# Minibinder variants against a SnoaL-like domain-containing protein from Myxococcia

Target sequence: MPTAEQMRSVLNRYLQGVTDHNVDAVLALLDDDVSVEDPVGGSAGTHVVGRDAVGEFFRKGFSRSQPHPTLTGPIHTTPGHEAAMAFTLGLTLGGQASEVDVIDVVEFNDAGKIVRLRAFWNPNEIRPAG

Starting binder sequence: DQVEELLEMYERIRKTMSLGEAAAYFASILNLAGNLPEVLKRLKKRDPAAFREAIKYIRENPDQFEDLDEDEV

Here is the predicted structure of the unmutated complex.
Amino acid sequence: MPTAEQMRSVLNRYLQGVTDHNVDAVLALLDDDVSVEDPVGGSAGTHVVGRDAVGEFFRKGFSRSQPHPTLTGPIHTTPGHEAAMAFTLGLTLGGQASEVDVIDVVEFNDAGKIVRLRAFWNPNEIRPAG
Amino acid sequence: DQVEELLEMYERIRKTMSLGEAAAYFASILNLAGNLPEVLKRLKKRDPAAFREAIKYIRENPDQFEDLDEDEV
Repeated sequence: MPTAEQMRSVLNRYLQGVTDHNVDAVLALLDDDVSVEDPVGGSAGTHVVGRDAVGEFFRKGFSRSQPHPTLTGPIHTTPGHEAAMAFTLGLTLGGQASEVDVIDVVEFNDAGKIVRLRAFWNPNEIRPAG
Repeated sequence: DQVEELLEMYERIRKTMSLGEAAAYFASILNLAGNLPEVLKRLKKRDPAAFREAIKYIRENPDQFEDLDEDEV
């Protein structure tokens, strides 16, 4: 099982991979059977299972929105195998600089790979930035 | 419901930018959220001018909207 320090390290690398729009860097942190809900309760195509399908989801997301996450507090760890973080996500949508506040809740396997990522945000809360 | 909330968001967006800018922005939000076909069908009925501008933007940016089947909207 990953330690709190290991979970923090993986999530910082995840955020850096998202910032760099580097799909391979993100995929390296994922279990083969990973699932992603982004956003939780979103429509078809926002609940994705399997490393290949998640890779395509991130490739499309990076291309469509050029995301840039900025933590708004510390990464919160647990004595178990889950951690959570809050960040403001910068986005470019239709040529408009935008942002939305997000909470990710993340579960890890025994090898310290991400097995489940649930992103809490609502599209109707996306706002112009700057 | 969720679709109606998104259409209300469009109405707020439209107050702050031109029709073309608002349609492009809204289409891009819907694409990210995975709601694009469902909301576009309702937008077509509710605001045909906005719908046409959204379709124009989608056609101009095919790589961003690769999952949309226009025949189903």

All structures and outcomes described here were model predictions, not experimental results.

## Helices 1 and 2 and the acidic loop

Met9Trp and Asn31Asp were evaluated together, and the variant was predicted to bind far more loosely than the current lead, which was the starting design. Binder Met9, in helix 1, had rested against target Asn124 and Ile126, and binder Asn31, in helix 2, against target Arg64. The variant could not be placed reliably on the target, so neither replacement could be singled out.

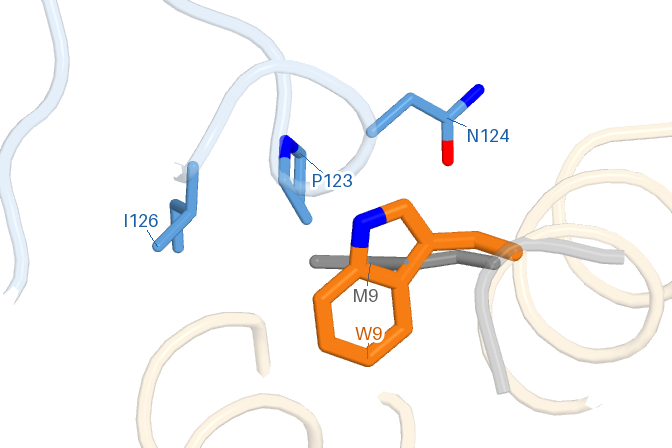
Met9Trp near target Pro123, Asn124 and Ile126, with the old side chain in gray, the new one in orange and target residues in blue. Each close-up shows one of several predicted models, with close polar atoms joined by dashes; a bond that most other predictions lack is treated as absent in the text.

Predicted affinity for the Leu32Pro and Asp67Met variant fell sharply. Binder Leu32, in helix 2, had nestled among target Ser65, Leu91, Leu93 and Trp121, while binder Asp67, in a loop, had formed salt bridges with target Lys60 and Arg64. No dependable binding geometry emerged. Proline disrupts helices and methionine carries no charge, so either replacement could have been responsible.

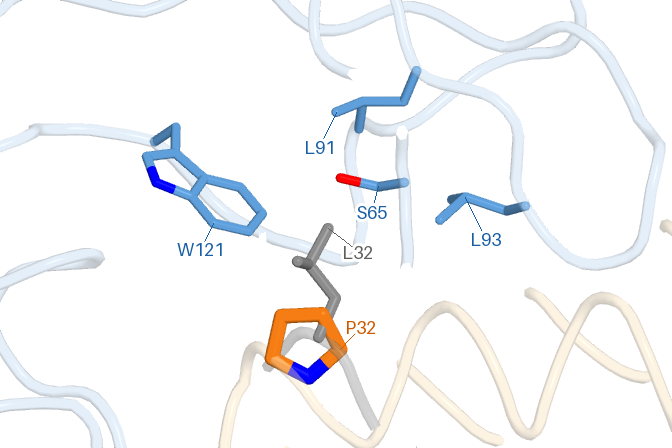
Leu32Pro with target Ser65, Leu91, Leu93 and Trp121.

The variant carrying only Met9Trp engaged the target less strongly than the current lead in the model. The tryptophan kept contact with target Asn124 and hydrogen-bonded to its backbone, but no longer touched target Ile126. Binder Ile29 and Gln64 gained contacts, whereas the hydrogen bond from binder Glu5 to target Asn124 disappeared, as did the packing of binder Leu32 against target Leu91. The bulky indole may have unsettled the neighboring interface.

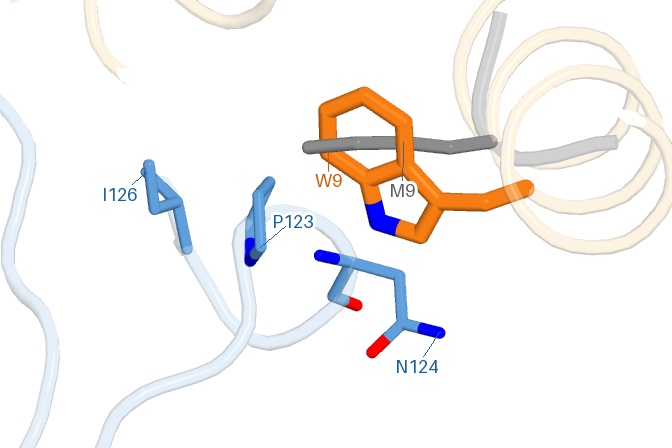
Met9Trp with target Pro123, Asn124 and Ile126.

When introduced together, Tyr57Arg and Glu66Asp impaired predicted binding. Binder Tyr57, in helix 4, had only grazed target Gly94, and the arginine found no lasting partner. At binder loop position 66, the shorter aspartate formed a salt bridge with target Arg64 instead of Arg59. Binder Leu32 also lost touch with target Ser65 and Leu91. The effects of the two replacements could not be separated.

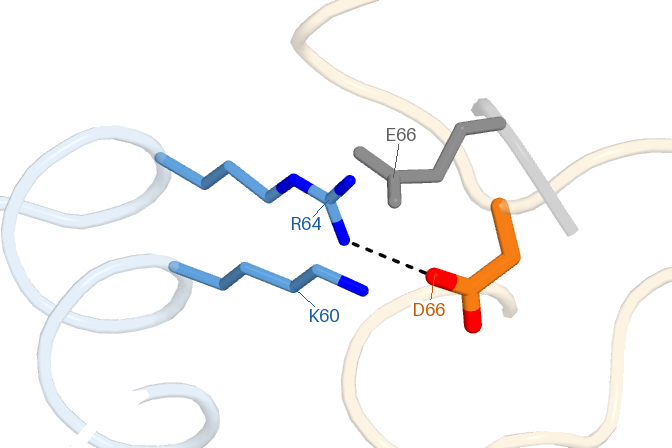
Glu66Asp with target Lys60 and Arg64, the old binder laid onto the new pose.

The pairing evaluated next was Leu6Val with Leu32Pro, giving a much looser predicted binder than the current lead. Binder Leu6, in helix 1, had made only glancing contact with target Pro123 and Asn124. The model again settled on no trustworthy complex. Leu32Pro was shared with an earlier variant that behaved the same way, suggesting that proline distorted helix 2 or left the target's hydrophobic patch uncovered, although it was never tested alone.

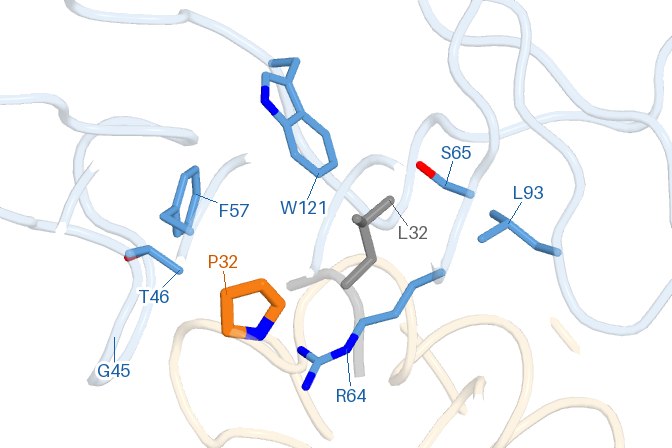
Leu32Pro, with the variant laid onto the earlier design's pose, near target Gly45, Thr46, Phe57, Arg64, Ser65, Leu93 and Trp121.

## The end of helix 2

Predicted affinity for the Asn31Tyr variant dropped steeply. The tyrosine kept the contact with target Arg64 and added a hydrogen bond to it, and binder Tyr25 reached target Pro128. However, the adjacent binder Leu32 came away from target Ser65 and Leu91. Accommodating the large ring may have cost more in hydrophobic packing than an exposed hydrogen bond could repay.

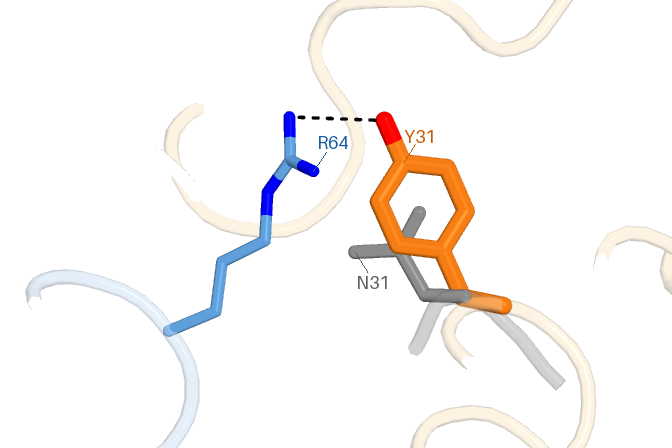
Asn31Tyr with target Arg64.

The variant with Leu6Val and Ala33Ser was modelled as engaging the target far less strongly than the current lead. Binder Val6 brushed target Asn124 but no longer Pro123. Binder Ser33, like the alanine before it, touched target Pro123 and hydrogen-bonded through its backbone to target Ser43. Against target Arg64, binder Asn31 lost its packing and binder Gln64 gained some. These modest shifts did not explain so large a decline.

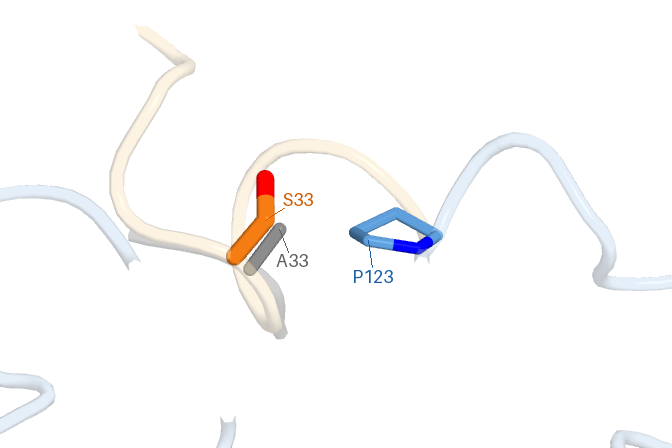
Ala33Ser with target Pro123.

On its own, Ala33Leu weakened predicted binding. The leucine kept alanine's contacts with target Ser43 and Pro123 and also reached target Pro39 and Trp121. Meanwhile, binder Leu32 lost target Leu91, and binder Met9 lost target Asn124. The larger side chain may have wedged the binder out of its original fit.

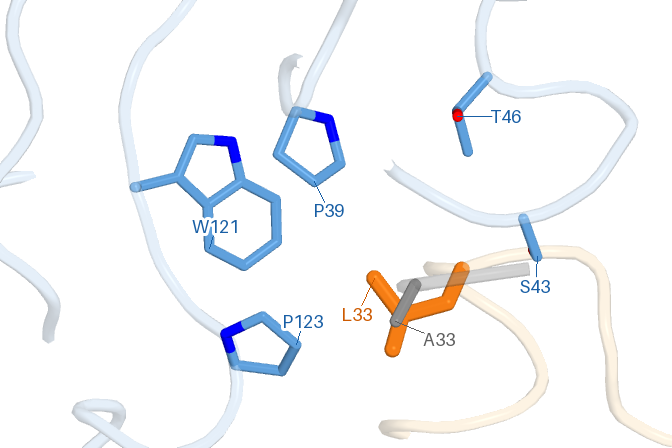
Ala33Leu with target Pro39, Ser43, Thr46, Trp121 and Pro123.

## The surfaces around target Arg64 and Gly94

Gln64Leu was evaluated next, and the resulting binder was predicted to be tighter than the current lead. Glutamine at this binder loop position had offered a backbone hydrogen bond to target Arg64. Leucine preserved that bond and also lay against the arginine, with no contacts lost elsewhere. Arginine has a hydrocarbon stem beneath its charged tip, which plausibly suited a nonpolar neighbor. This variant became the current lead.

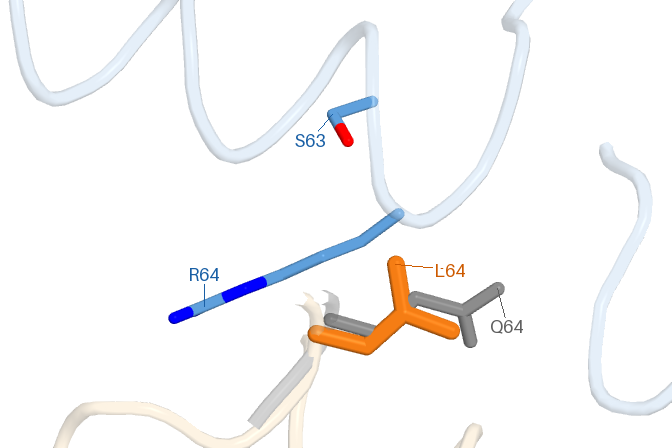
Gln64Leu with target Ser63 and Arg64.

Predicted affinity for the Tyr57Arg variant went down greatly, and its position on the target was uncertain. The faint contact between binder Tyr57 and target Gly94 could hardly account for this. The tyrosine may have helped hold the binder's own helices together, although the same replacement had been less damaging alongside Glu66Asp in the starting design.

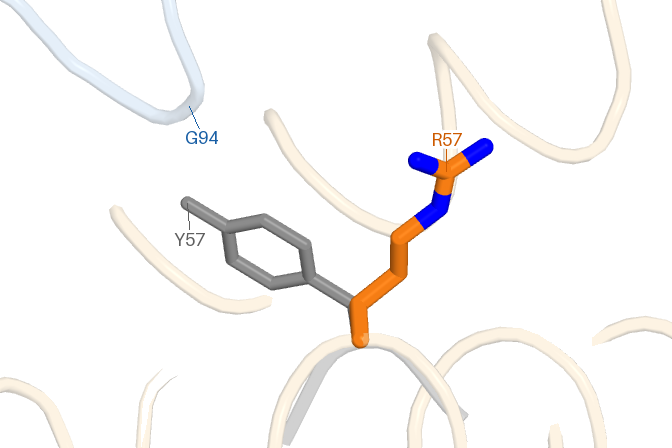
Tyr57Arg with target Gly94.

The variant combining Tyr25Phe and Ser28Gly, both in helix 2, engaged the target more strongly than the current lead in the prediction. Binder Tyr25 had touched target Leu93 and Gln96 and hydrogen-bonded to target Ser98. Phenylalanine gave up that bond but made contact with all of these residues, as well as target Ile126 and Pro128.

Binder Ser28 had touched target Leu93 and hydrogen-bonded to the backbone of target Gly94, whereas glycine only skimmed both. Binder Ala24 and Tyr57 now settled against target Gly94. Removing the hydroxyl groups may have allowed a closer, more hydrophobic fit, though neither replacement could be credited alone. Both were carried forward.

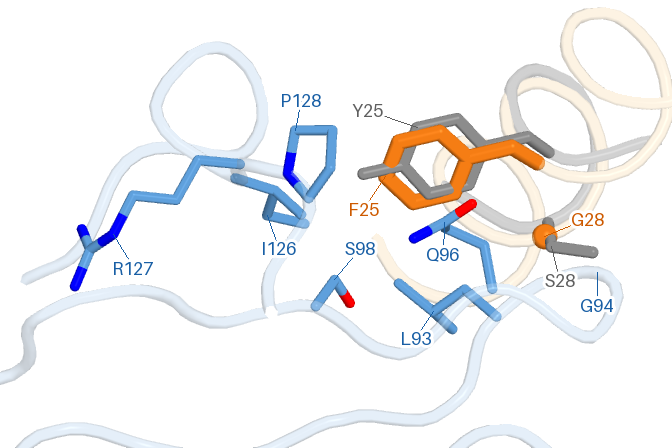
Tyr25Phe and Ser28Gly with target Leu93, Gly94, Gln96, Ser98, Ile126, Arg127 and Pro128.

## The hydrophobic patch and the target's C-terminal segment

When introduced into the current lead, Leu32His impaired predicted binding. Histidine still touched target Leu91, Leu93 and Trp121, but lost target Ser65. A flat, polar ring was probably a poorer match than leucine for this largely nonpolar site. Together with the proline variants, this pointed to a need for a hydrophobic, helix-friendly residue here.

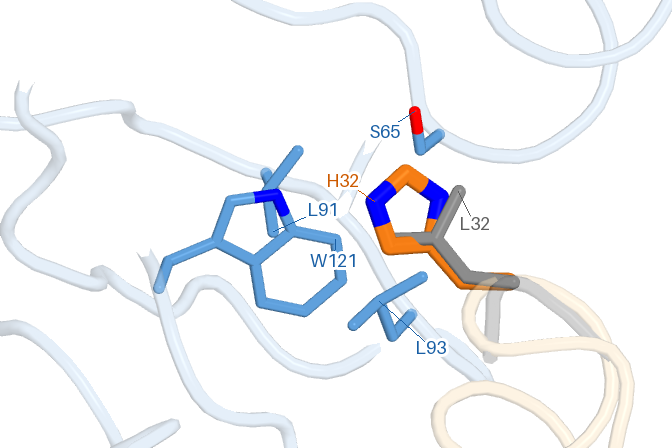
Leu32His with target Ser65, Leu91, Leu93 and Trp121.

Met9His was then evaluated and gave a tighter predicted binder than the current lead. Where methionine had simply leaned on target Asn124 and Ile126, histidine hydrogen-bonded to the backbone of both and stayed in contact with Asn124. Its compact ring has nitrogens that can donate and accept hydrogen bonds, which apparently suited this stretch of backbone. The larger tryptophan had bonded only to target Asn124 and had displaced other contacts. Met9His was kept in the current lead.

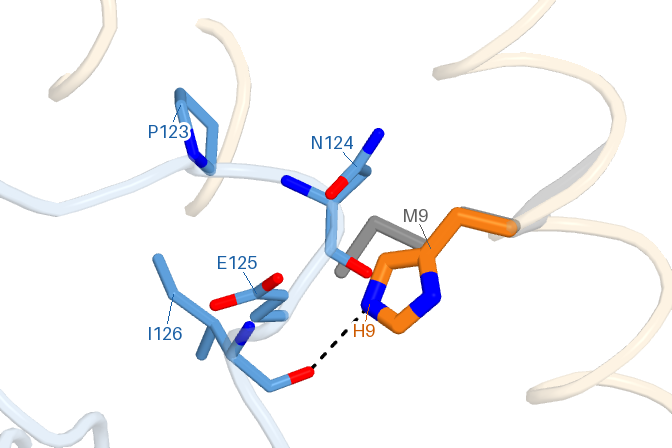
Met9His with target Pro123, Asn124, Glu125 and Ile126.

## The rim of the interface

Predicted affinity for the Gly34Asn variant stayed about the same. In the binder loop after helix 2, asparagine retained glycine's backbone hydrogen bond to target Ser43 and added a bond to the backbone of target Ala44. Binder Asn35 also came to rest against target Ser43. Such exposed bonds may do little more than replace bonds to water, and the replacement was not adopted.

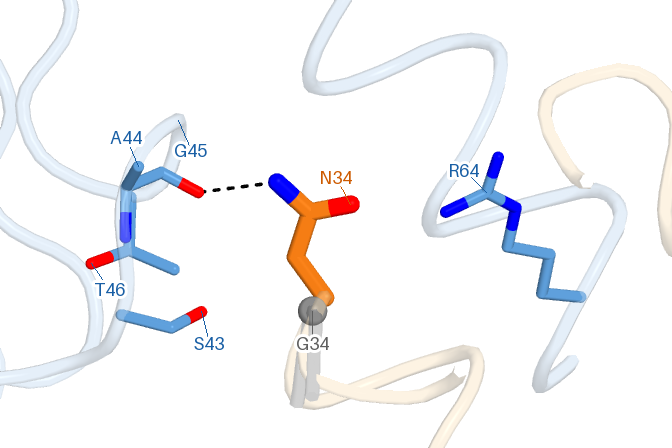
Gly34Asn with target Ser43, Ala44, Gly45, Thr46 and Arg64.

The variant with Phe25Tyr and Tyr57Asn was computed to engage the target much less strongly than the current lead. The restored tyrosine at binder position 25 kept target Gln96 and Pro128 but lost Leu93, Ser98 and Ile126. Binder Asn57 did not maintain the contact with target Gly94. New contacts from binder Ile13 to target Pro128 and from binder Met17 to target Gln96 evidently did not compensate. The result fitted a preference for Phe25 and Tyr57 in the binder without showing which mattered more.

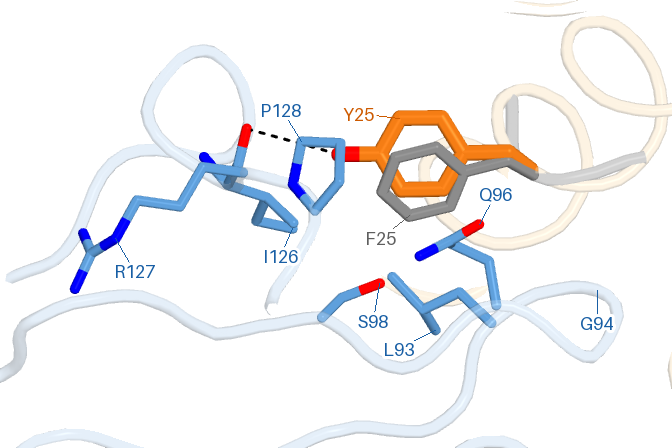
Phe25Tyr with target Leu93, Gly94, Gln96, Ser98, Ile126, Arg127 and Pro128.

Introduced alone, Asn31Asp reduced predicted binding. Aspartate stayed against target Arg64 and formed a salt bridge with it, but the backbone hydrogen bond made by binder Asn31 was lost. The decline came even though binder Glu66 no longer sat close to the like-charged target Glu56. Binder Asp67 already paired with target Arg64, so another carboxylate may have added little. As with tyrosine here, a new polar bond to the arginine did not make up for what was disturbed.

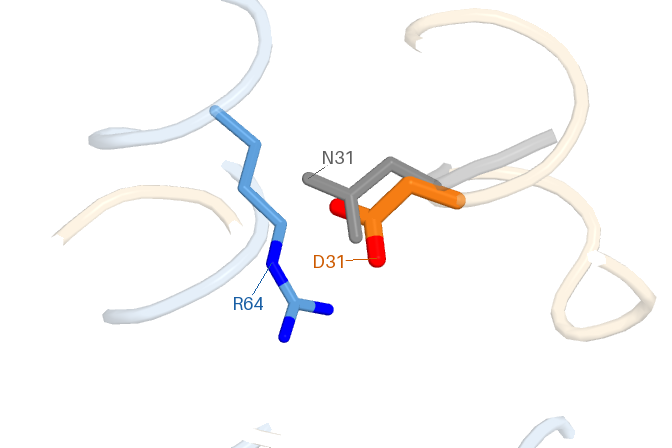
Asn31Asp with target Arg64.

Met17Thr was evaluated, and the resulting binder was predicted to be looser than the current lead. Methionine, in the binder loop between helices 1 and 2, had reached target Pro128, whereas threonine made no consistent contact with the target. The short, polar side chain probably could not span the gap to the proline ring.

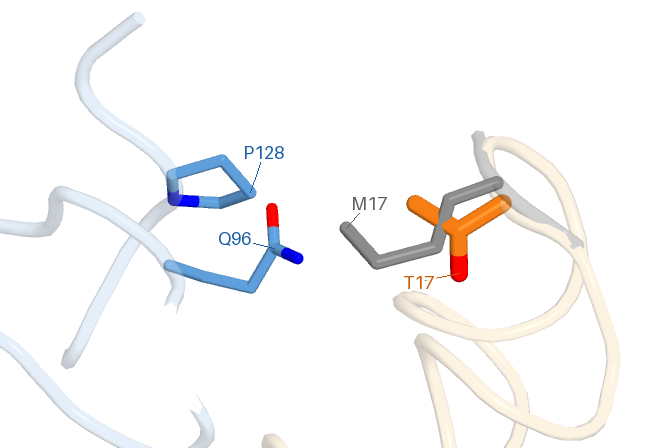
Met17Thr with target Gln96 and Pro128.

## The resulting interface

The best design overall carried Met9His, Tyr25Phe, Ser28Gly and Gln64Leu. It was predicted to bind far better than the starting design, and its interface was modelled with confidence.

Final binder sequence: DQVEELLEHYERIRKTMSLGEAAAFFAGILNLAGNLPEVLKRLKKRDPAAFREAIKYIRENPDLFEDLDEDEV

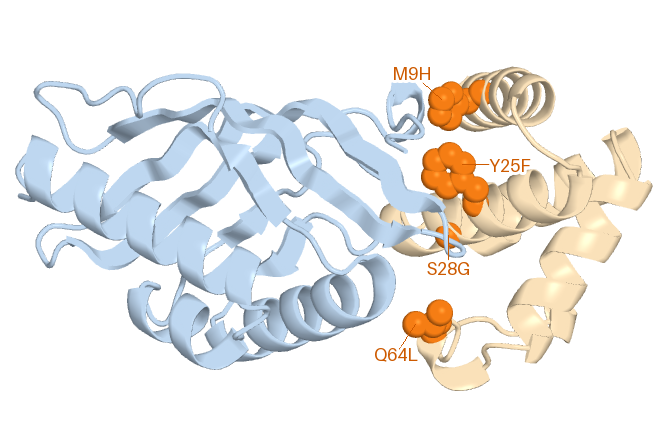
The whole final complex, with the target in pale blue, the binder in pale orange and the side chains that differ from the start as orange spheres.

## What the predictions favored

The predictions favored a nonpolar face on binder helix 2. Leucine at position 32 covered target Leu91, Leu93 and Trp121, while Ile29 met target Ile126. Phenylalanine at 25, paired with glycine at 28, reached from target Leu93 to Pro128. A small alanine suited position 33, whose backbone joined that of binder Gly34 in bonding to target Ser43.

Around this face, the model preferred histidine at binder position 9 for the backbone of target Asn124 and Ile126, a long nonpolar methionine at 17 for target Pro128, and tyrosine at 57 beside target Gly94. Target Arg64 was best served by a neutral asparagine at binder position 31 and a leucine at 64. Binder Glu66 and Asp67 supplied salt bridges to target Arg59, Lys60 and Arg64, although neither was changed in isolation.

The predictions argued against proline or histidine at binder position 32, extra bulk at 9, 31 or 33, aspartate at 31, threonine at 17 and arginine at 57. Added hydrogen bonds or salt bridges were not enough by themselves, and every variant that pulled binder Leu32 away from target Leu91 was predicted to bind more weakly.